# Editing a minibinder against SecB

The target is the protein-export chaperone SecB from Burkholderiales.

Target sequence: MTIFSRALKPLTAVAFFGILLSSASCAADSTPKPVFEIQRVYLKELELKEPNSPAIFLETEQPKISVTASVESSPISADIYEVVVGIVVTGRIKNKVAFTVSAKEAGIFHIKDVPAIQMHTLHGVGCPNIIYPYLRANIADAITRAGFPPVHLAEINWETYYEQEKKRKK

Starting binder sequence: SFRVTLTVTEDADGRLTPTGRADGDMAAIFALIEVIAALAALLADSGRMTEADQEAIRYRMRKLFGEDNFEFRFRRQ

Co-folded model of the target and the binder:
Amino acid sequence: MTIFSRALKPLTAVAFFGILLSSASCAADSTPKPVFEIQRVYLKELELKEPNSPAIFLETEQPKISVTASVESSPISADIYEVVVGIVVTGRIKNKVAFTVSAKEAGIFHIKDVPAIQMHTLHGVGCPNIIYPYLRANIADAITRAGFPPVHLAEINWETYYEQEKKRKK
Amino acid sequence: SFRVTLTVTEDADGRLTPTGRADGDMAAIFALIEVIAALAALLADSGRMTEADQEAIRYRMRKLFGEDNFEFRFRRQ
């Protein structure tokens, strides 16, 4: 046994415990197994406006940044969902709009046999956590290409966003 | 029991695209989501994935899932 591989000893011990757990599980476990699969992440919308260029580049102040966010989910087909995270970033110098970036990033997910409570958490928190970093990178790139200093959007606590959205919609 | 797979594909332009699957229980699903979210800065960068990056991913997956419950693959097109 020890001659075959280092992994064989741990596998043998795990298999012994696994056999015991499997026997108990087989006797009691009839619940469907949940599935979660990421199939695609893609940029769905990107709009950049610079309404006060080129004159805005004469200003020496840095833009003041404001950000709004959105999350939407929709079924595509059986057990397949699209989750869309949207961000609008507005940069202002002395009350003039330097730029507006409006962008949406989408993810396509296969989600099956997940309890309803956890289904809401996946759509409102889990999937946005996967999608947002791609959206953040696309927005930062757009702002830089527009001729402005890099804007590093903060981390978003999607659980907090989800709870606040539930309160707003009541 | 559960099983987790994660594949990161690098295209000719250097873009990194994750595909991944977790089945078996909800704890594995949430742990996979955490792995992908933590890797998202690397996956969103235009830089190429190094062997060190791959080893860091495998290390994190080993800590979360155990040695025998995950598979990580990297593919370069």
């Amino acid at each position: 046994m020890t001659i075959f591989s280092r992994a064989l000893k741990p596998l043998t011990a795990v298999a012994f415990f696994g056999i015991l757990l499997s026997s108990a599980s087989c006797a009691a476990d009839s619940t469907p197994k949940p599935v979660f699969e990421i199939q695609r992440v893609y940029l769905k919308e990107l709009e950049l406006k610079e309404p006060n260029s080129p004159a805005i580049f004469l200003e020496t102040e840095q833009p003041k940044i404001s950000v709004t966010a959105s999350v939407e989910s929709s079924p595509i087909s059986a057990d397949i969902y699209e989750v869309v995270v949207g961000i609008v970033v507005t940069g202002r110098i002395k009350n003039k709009v330097a730029f507006t970036v409006s962008a949406k990033e989408a993810g396509i997910f296969h989600i099956k046999d997940v309890p309803a409570i956890q289904m809401h958490t996946l759509h409102g928190v889990g999937c946005p956590n996967i999608i947002y970093p791609y959206l953040r990178a696309n927005i930062a790139d757009a702002i830089t290409r527009a001729g402005f200093p890099p804007v590093h959007l903060a981390e978003i606590n999607w659980e907090t966003y989800y709870e606040q959205e539930k309160k707003r919609k009541k | 029991s559960f099983r987790v797979t994660l594949t990161v594909t690098e295209d000719a332009d250097g873009r990194l695209t994750p595909t991944g699957r977790a089945d078996g229980d909800m704890a594995a699903i949430f742990a996979l989501i955490e792995v992908i979210a933590a890797l998202a800065a690397l996956l969103a960068d235009s830089g190429r994935m190094t062997e060190a990056d791959q080893e860091a991913i495998r290390y994190r997956m080993r800590k979360l899932f155990g040695e025998d419950n995950f598979e990580f693959r990297f593919r370069r097109q």

All structures and effects described here are computed rather than measured, and real binding may differ.

## Variant 1: p.Ala22Ile

The edit p.Ala22Ile is strongly disfavored by the calculation. Ala22, in the binder's second strand, forms a backbone hydrogen bond with target Phe36. Ile22 loses that bond and only grazes target Pro34, Val35 and Phe36, while binder Asp23 and Ile29 let go of Val35. The branched side chain probably keeps the strands too far apart to pair.

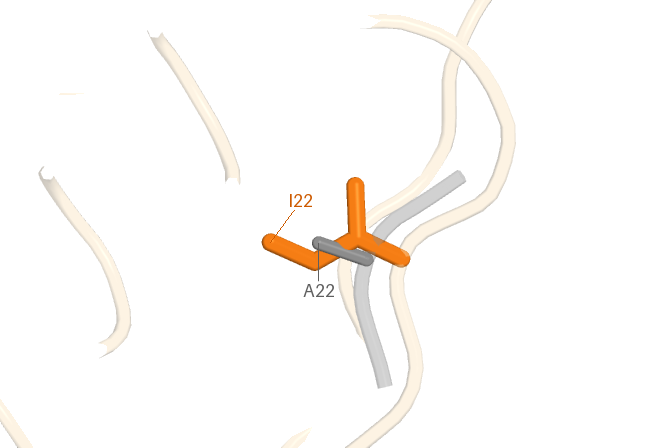
p.Ala22Ile, with the old binder laid onto the new pose; close-ups show the old side chain in gray, the new in orange and target residues in blue, though none is near enough here. Only one of the repeated predictions is pictured each time, with dashes for its possible hydrogen bonds; the description keeps to bonds found in a majority of the models.

## Variant 2: p.Met26Asn

With p.Met26Asn, the binder is predicted to bind much worse. Met26, in the first helix, packs against target Pro34, Val114 and Gln118. Asn26 merely brushes Leu21, Pro34, Val114 and Pro115, and the binder shifts. A short polar amide seems unable to fill the largely nonpolar patch that methionine reaches.

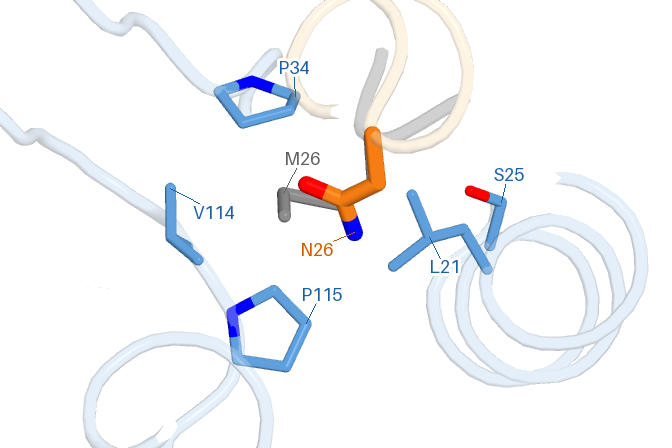
p.Met26Asn near target Leu21, Pro34, Val114 and Pro115, with the old binder laid onto the new pose.

## Variant 3: p.Ala44Val

The calculation favors p.Ala44Val. This position in the first helix rests on target Tyr134 before and after the edit, and binder Thr17 now packs there too. Valine's extra methyl groups plausibly cover more of the aromatic ring. This variant becomes the best design so far, and Val44 is carried forward.

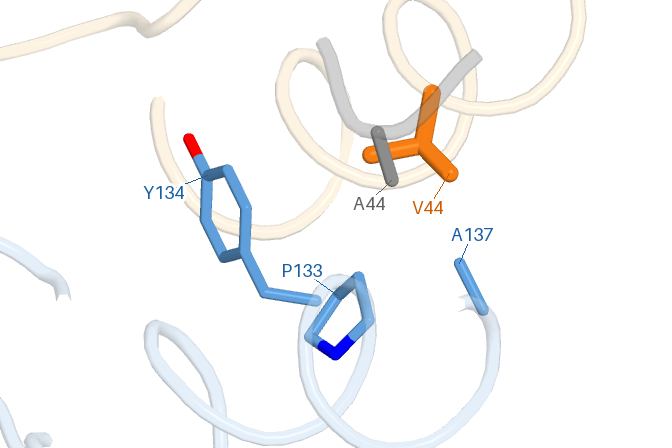
p.Ala44Val beside target Pro133, Tyr134 and Ala137.

## Variant 4: p.Ala22Ile

Made on the Val44 background, p.Ala22Ile is far less likely to bind, by the model. Again the backbone bond to target Phe36 disappears, along with the packing of binder Asp23 and Ile29 on Val35. Binder Thr17 also leaves Tyr134. New contacts from binder Phe30 to target Thr121 and binder Ile36 to target Ile38 evidently cannot replace the strand pairing.

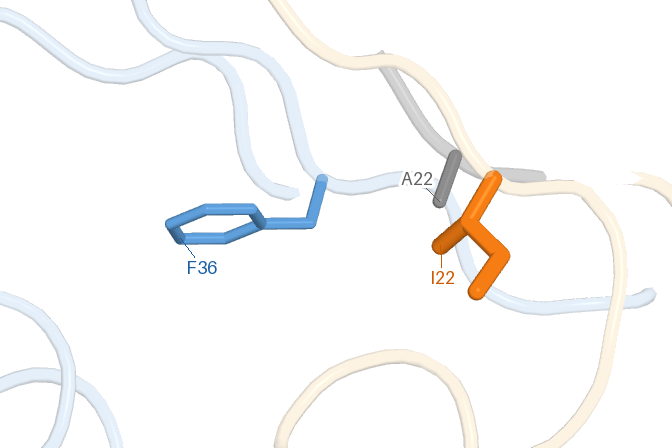
p.Ala22Ile beside target Phe36.

## Variant 5: p.Ile33Asp

The p.Ile33Asp variant is predicted to bind worse than the best design so far. From the first helix, Ile33 packs on target Phe36, Gly126 and Ile130. Asp33 keeps Gly126 and Ile130 but loses the aromatic ring, and the binder moves, rearranging nearby contacts. Placing a carboxylate among nonpolar groups likely costs hydration without supplying a charged partner.

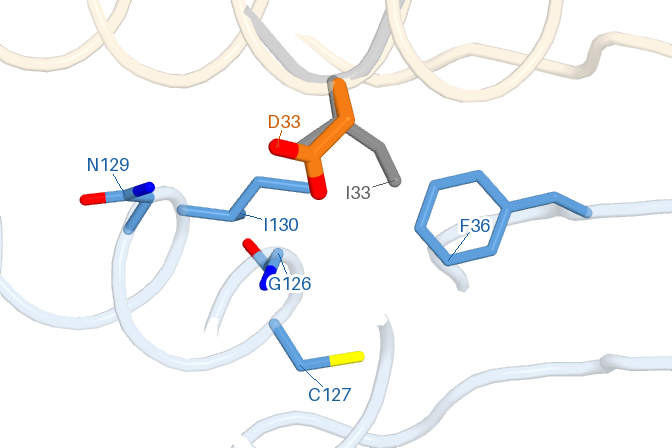
p.Ile33Asp near target Phe36, Gly126 and Ile130, with the old binder laid onto the new pose.

## Variant 6: p.Ala40Trp

The edit p.Ala40Trp is disfavored by the calculation. Like the alanine it replaces in the first helix, Trp40 packs on target Pro133 and Tyr134. However, the binder is displaced and its Ala41 leaves Pro133, although its Phe30 gains Thr121. The large indole may prop apart helices that alanine allows to sit close.

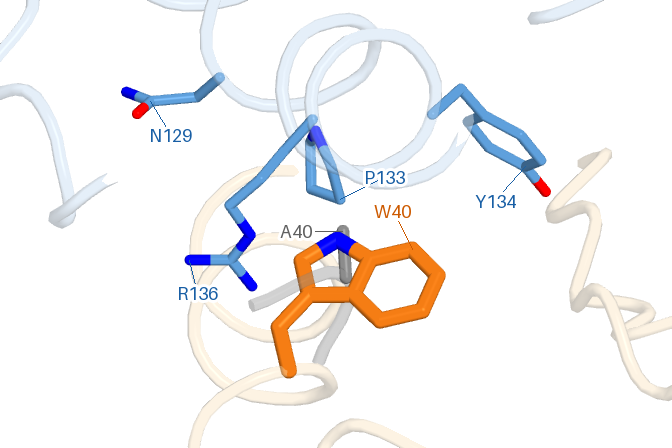
p.Ala40Trp near target Asn129, Pro133, Tyr134 and Arg136, with the old binder laid onto the new pose.

## Variant 7: p.Gly20Lys

By the model, p.Gly20Lys makes the binder much less likely to bind. Gly20, in the second strand, makes a backbone hydrogen bond with target Ile38. With lysine, the model cannot place the binder reliably, so there are no new contacts to interpret. Glycine's lack of a side chain may be what lets the backbones meet.

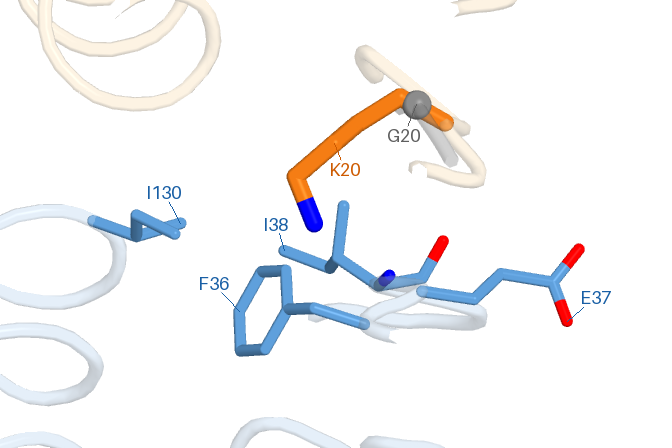
p.Gly20Lys near target Phe36, Glu37, Ile38 and Ile130, with the variant laid onto the earlier design's pose.

## Variant 8: p.Ile29Glu

The calculation strongly disfavors p.Ile29Glu. Ile29 reaches from the first helix to target Pro34, Val35 and Phe36, beside the paired strands. The glutamate variant yields no dependable arrangement of the complex. A reasonable inference is that this hydrophobic surface cannot accommodate a charge.

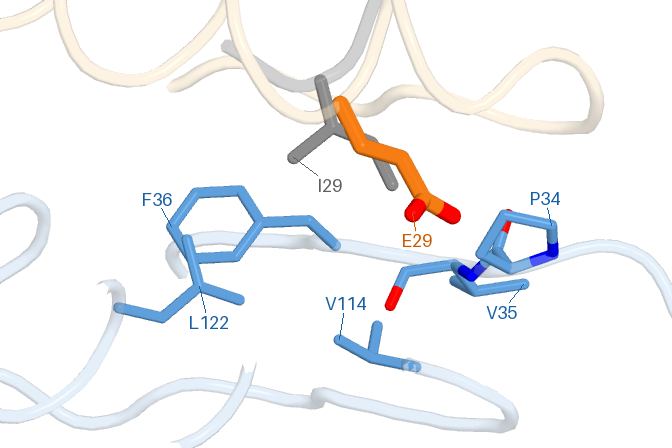
p.Ile29Glu near target Pro34, Val35, Phe36 and Leu122, with the variant laid onto the earlier design's pose.

## Variant 9: p.Ile36Glu

Predicted binding is about the same with p.Ile36Glu. Binder Ile36, in the first helix, packs on target Ile130, and Glu36 touches both Ile130 and Ile38. As the pose adjusts, binder Ala56 gains target Phe4 and binder Phe30 loses Gln118. Glutamate's methylene groups may preserve the packing while its charge points toward water. The edit is not kept.

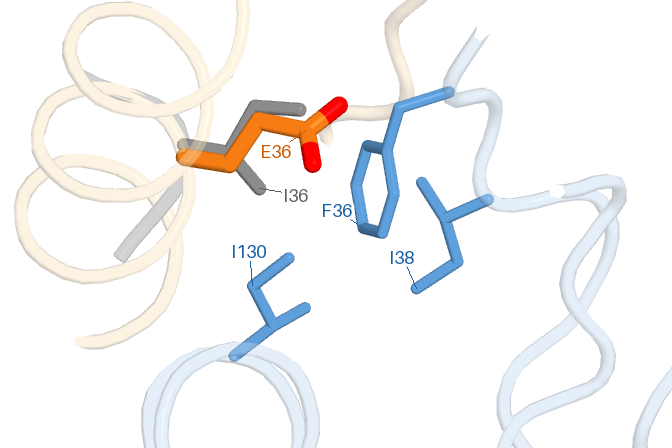
p.Ile36Glu near target Phe36, Ile38 and Ile130, with the old binder laid onto the new pose.

## Variant 10: p.Ile29Leu

The p.Ile29Leu variant is less likely to bind, by the model. Leu29 keeps target Phe36 but trades Pro34 and Val35 for Leu122. The binder shifts and picks up contacts with target Phe4, Ala7 and Leu11. Leucine is as nonpolar as isoleucine but branches farther from the backbone. Taken with the glutamate variant, this suggests that the site needs both hydrophobicity and the right shape.

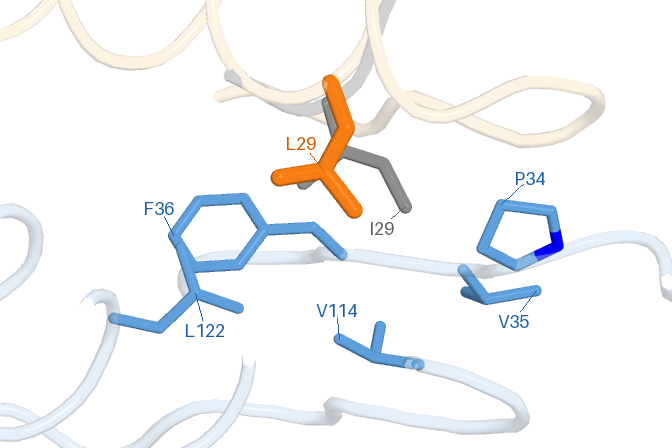
p.Ile29Leu near target Pro34, Val35, Phe36 and Leu122, with the old binder laid onto the new pose.

## Variant 11: p.Gly24Phe

A binder carrying p.Gly24Phe is predicted to bind far worse. Gly24 lies in the loop after the second strand and hydrogen bonds, backbone to backbone, with target Pro34. Phe24 loses this bond and only skims target Lys33 and Pro34. Glycine can adopt backbone angles that strain other residues, and the loop may depend on that freedom.

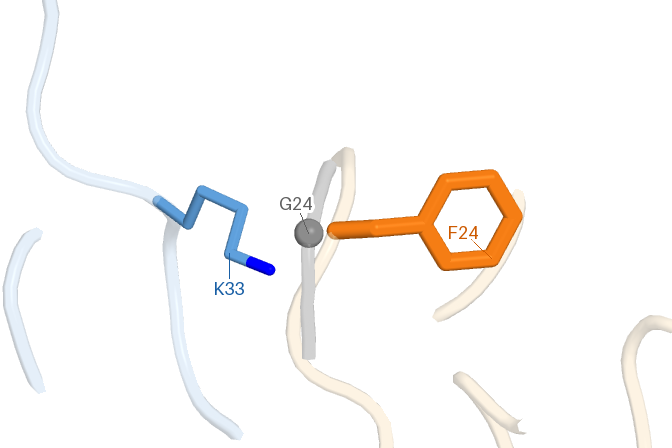
p.Gly24Phe beside target Lys33, with the old binder laid onto the new pose.

## Variant 12: p.Arg21Asn

The edit p.Arg21Asn is heavily disfavored by the calculation. Arg21, in the second strand, packs on target Glu37 and forms a salt bridge with it. Asn21 still packs there but, being neutral, cannot pair with the charge. The lost salt bridge is the likeliest cause, although asparagine also suits strands less well than arginine does.

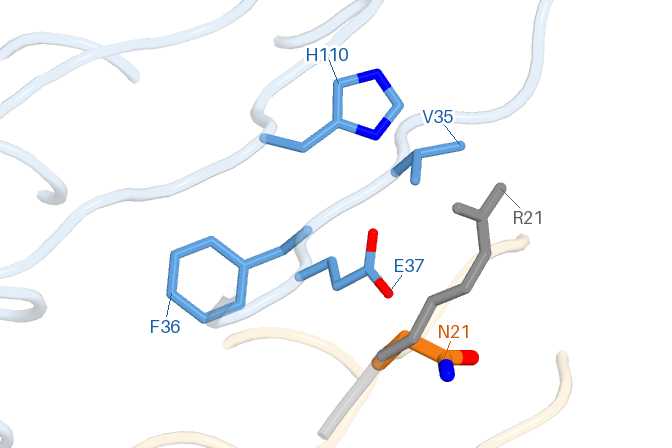
p.Arg21Asn near target Val35, Phe36, Glu37 and His110.

## Variant 13: p.Phe30Ser

The calculation shows no clear preference for or against p.Phe30Ser. Phe30, in the first helix, packs on target Gln118 and Leu122, whereas Ser30 makes no lasting contact and the binder shifts. The contacts do not explain why the ring is dispensable, but a large residue at an interface need not be an essential one. Phe30 stays.

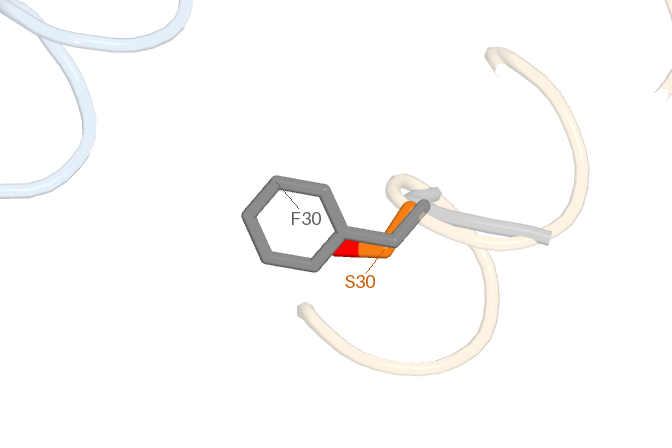
p.Phe30Ser, with the old binder laid onto the new pose and no target residue near enough to draw.

## Variant 14: p.Asp23Val

With p.Asp23Val, the binder is predicted to bind better. Both side chains pack on target Val35 from the second strand, but valine offers a nonpolar partner and generally favors strand conformations. Either property could help. The pose also shifts, and binder Pro18 gains a backbone hydrogen bond to target Tyr134. Val23 joins Val44 in the best design so far.

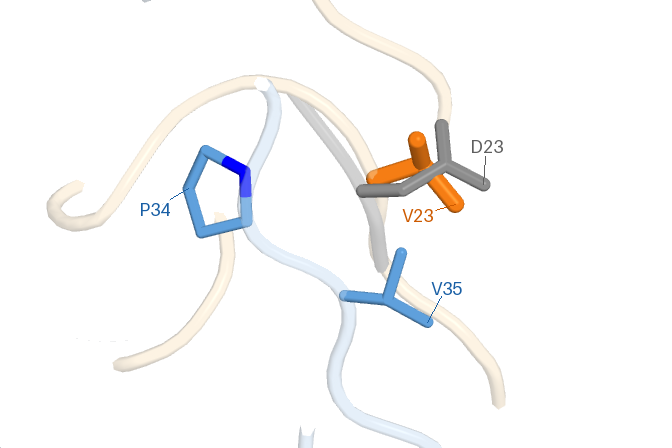
p.Asp23Val beside target Pro34 and Val35, with the old binder laid onto the new pose.

## Variant 15: p.Pro18Val

The p.Pro18Val variant is more likely to bind, by the model. This second-strand position keeps its backbone hydrogen bond to target Tyr134, so the contacts do not account for the gain. Proline restricts the backbone and lacks an amide hydrogen, and valine may simply make a more regular strand. Val18 is carried forward in the best design so far.

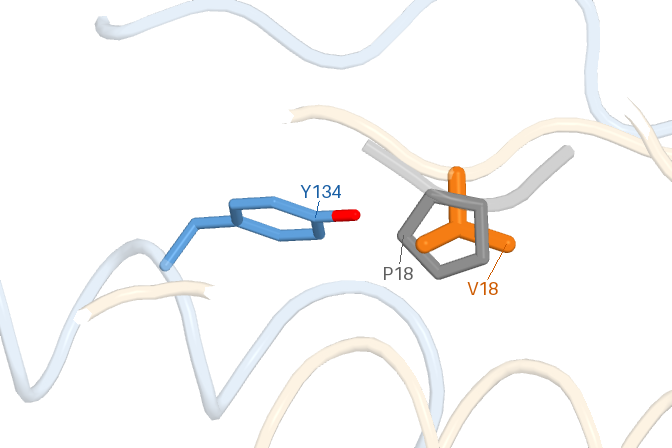
p.Pro18Val beside target Tyr134.

## Variant 16: p.Ala37Ser

The edit p.Ala37Ser leaves predicted binding essentially unchanged. Binder Ala37, in the first helix, packs on target Asn129. Ser37 retains that packing and adds hydrogen bonding to the backbone of Asn129 and Ile130. The new bonding may only repay the cost of taking the hydroxyl out of water. Alanine is retained.

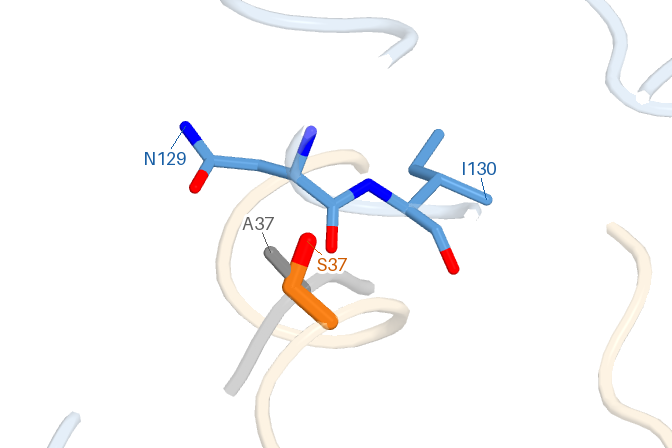
p.Ala37Ser beside target Asn129 and Ile130.

## Variant 17: p.Ala40Leu

The calculation disfavors p.Ala40Leu. Leu40 adds target Ile130 to the packing on Pro133 and Tyr134, but the binder moves. Its Thr19 loses target Ile38, its Ala41 loses Pro133 and its Val44 loses Tyr134. As with tryptophan, extra bulk here appears to cost the neighboring residues their fit.

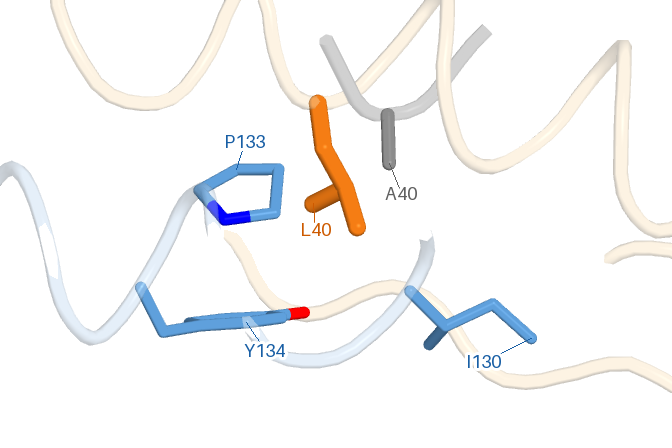
p.Ala40Leu beside target Ile130, Pro133 and Tyr134.

## Variant 18: p.Ala41Asn

By the model, p.Ala41Asn is about as likely to bind as the best design so far. Asn41, in the first helix, keeps alanine's packing on target Pro133 and adds a hydrogen bond to Arg136. In the shifted pose, binder Asp45 also forms a salt bridge with Arg136. Competition from water may limit what these polar pairings contribute. The edit is not adopted.

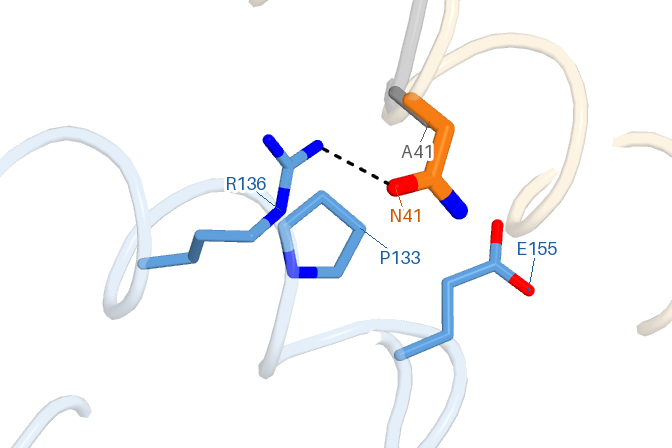
p.Ala41Asn near target Pro133, Arg136 and Glu155.

## The final design

The best design overall is p.Pro18Val/p.Asp23Val/p.Ala44Val. It is predicted to bind far better than the starting binder, and its interface is modelled with confidence.

Final binder sequence: SFRVTLTVTEDADGRLTVTGRAVGDMAAIFALIEVIAALAALLVDSGRMTEADQEAIRYRMRKLFGEDNFEFRFRRQ

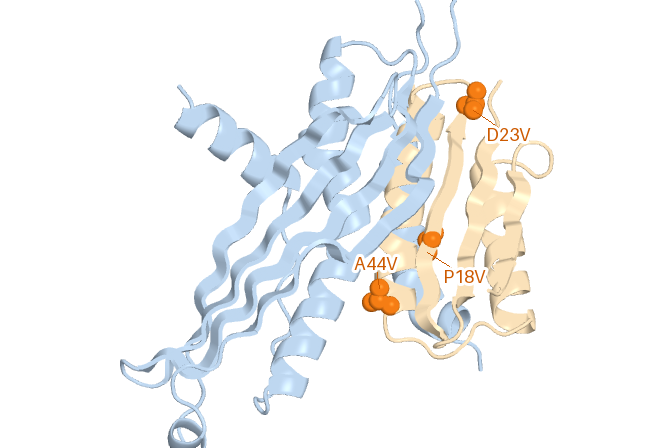
The final complex, with the target in pale blue, the binder in pale orange and side chains that differ from the start as orange spheres.

## What SecB wants from a binder

The predictions favor a binder strand paired closely with target Pro34 to Ile38. Binder Gly20, Ala22 and Gly24 supply the backbone bonds and are best kept small, while Arg21 provides a positive partner for target Glu37. Valine is favored at binder position 23, against target Val35, and over proline at position 18.

Along the binder's first helix, the model prefers nonpolar side chains of fitting shape: Met26 against target Pro34 and Val114, Ile29 against Pro34 to Phe36, and Ile33 against Phe36 and Ile130. Facing target Pro133 and Tyr134, it favors small alanine at binder position 40 and somewhat larger valine at 44. Binder positions 30, 36, 37 and 41 accept the polar replacements tried, without predicted gain. The binder also packs on the target's N-terminal helix around Phe4, but no edit directly tests those contacts.

The calculations argue against adding bulk at binder positions 20, 22, 24 and 40, placing acidic residues at 29 or 33, swapping Ile29 for leucine, or replacing Arg21 or Met26 with a short amide. Preserving the strand pairing and the close fit of the helix appears to matter more than adding contacts.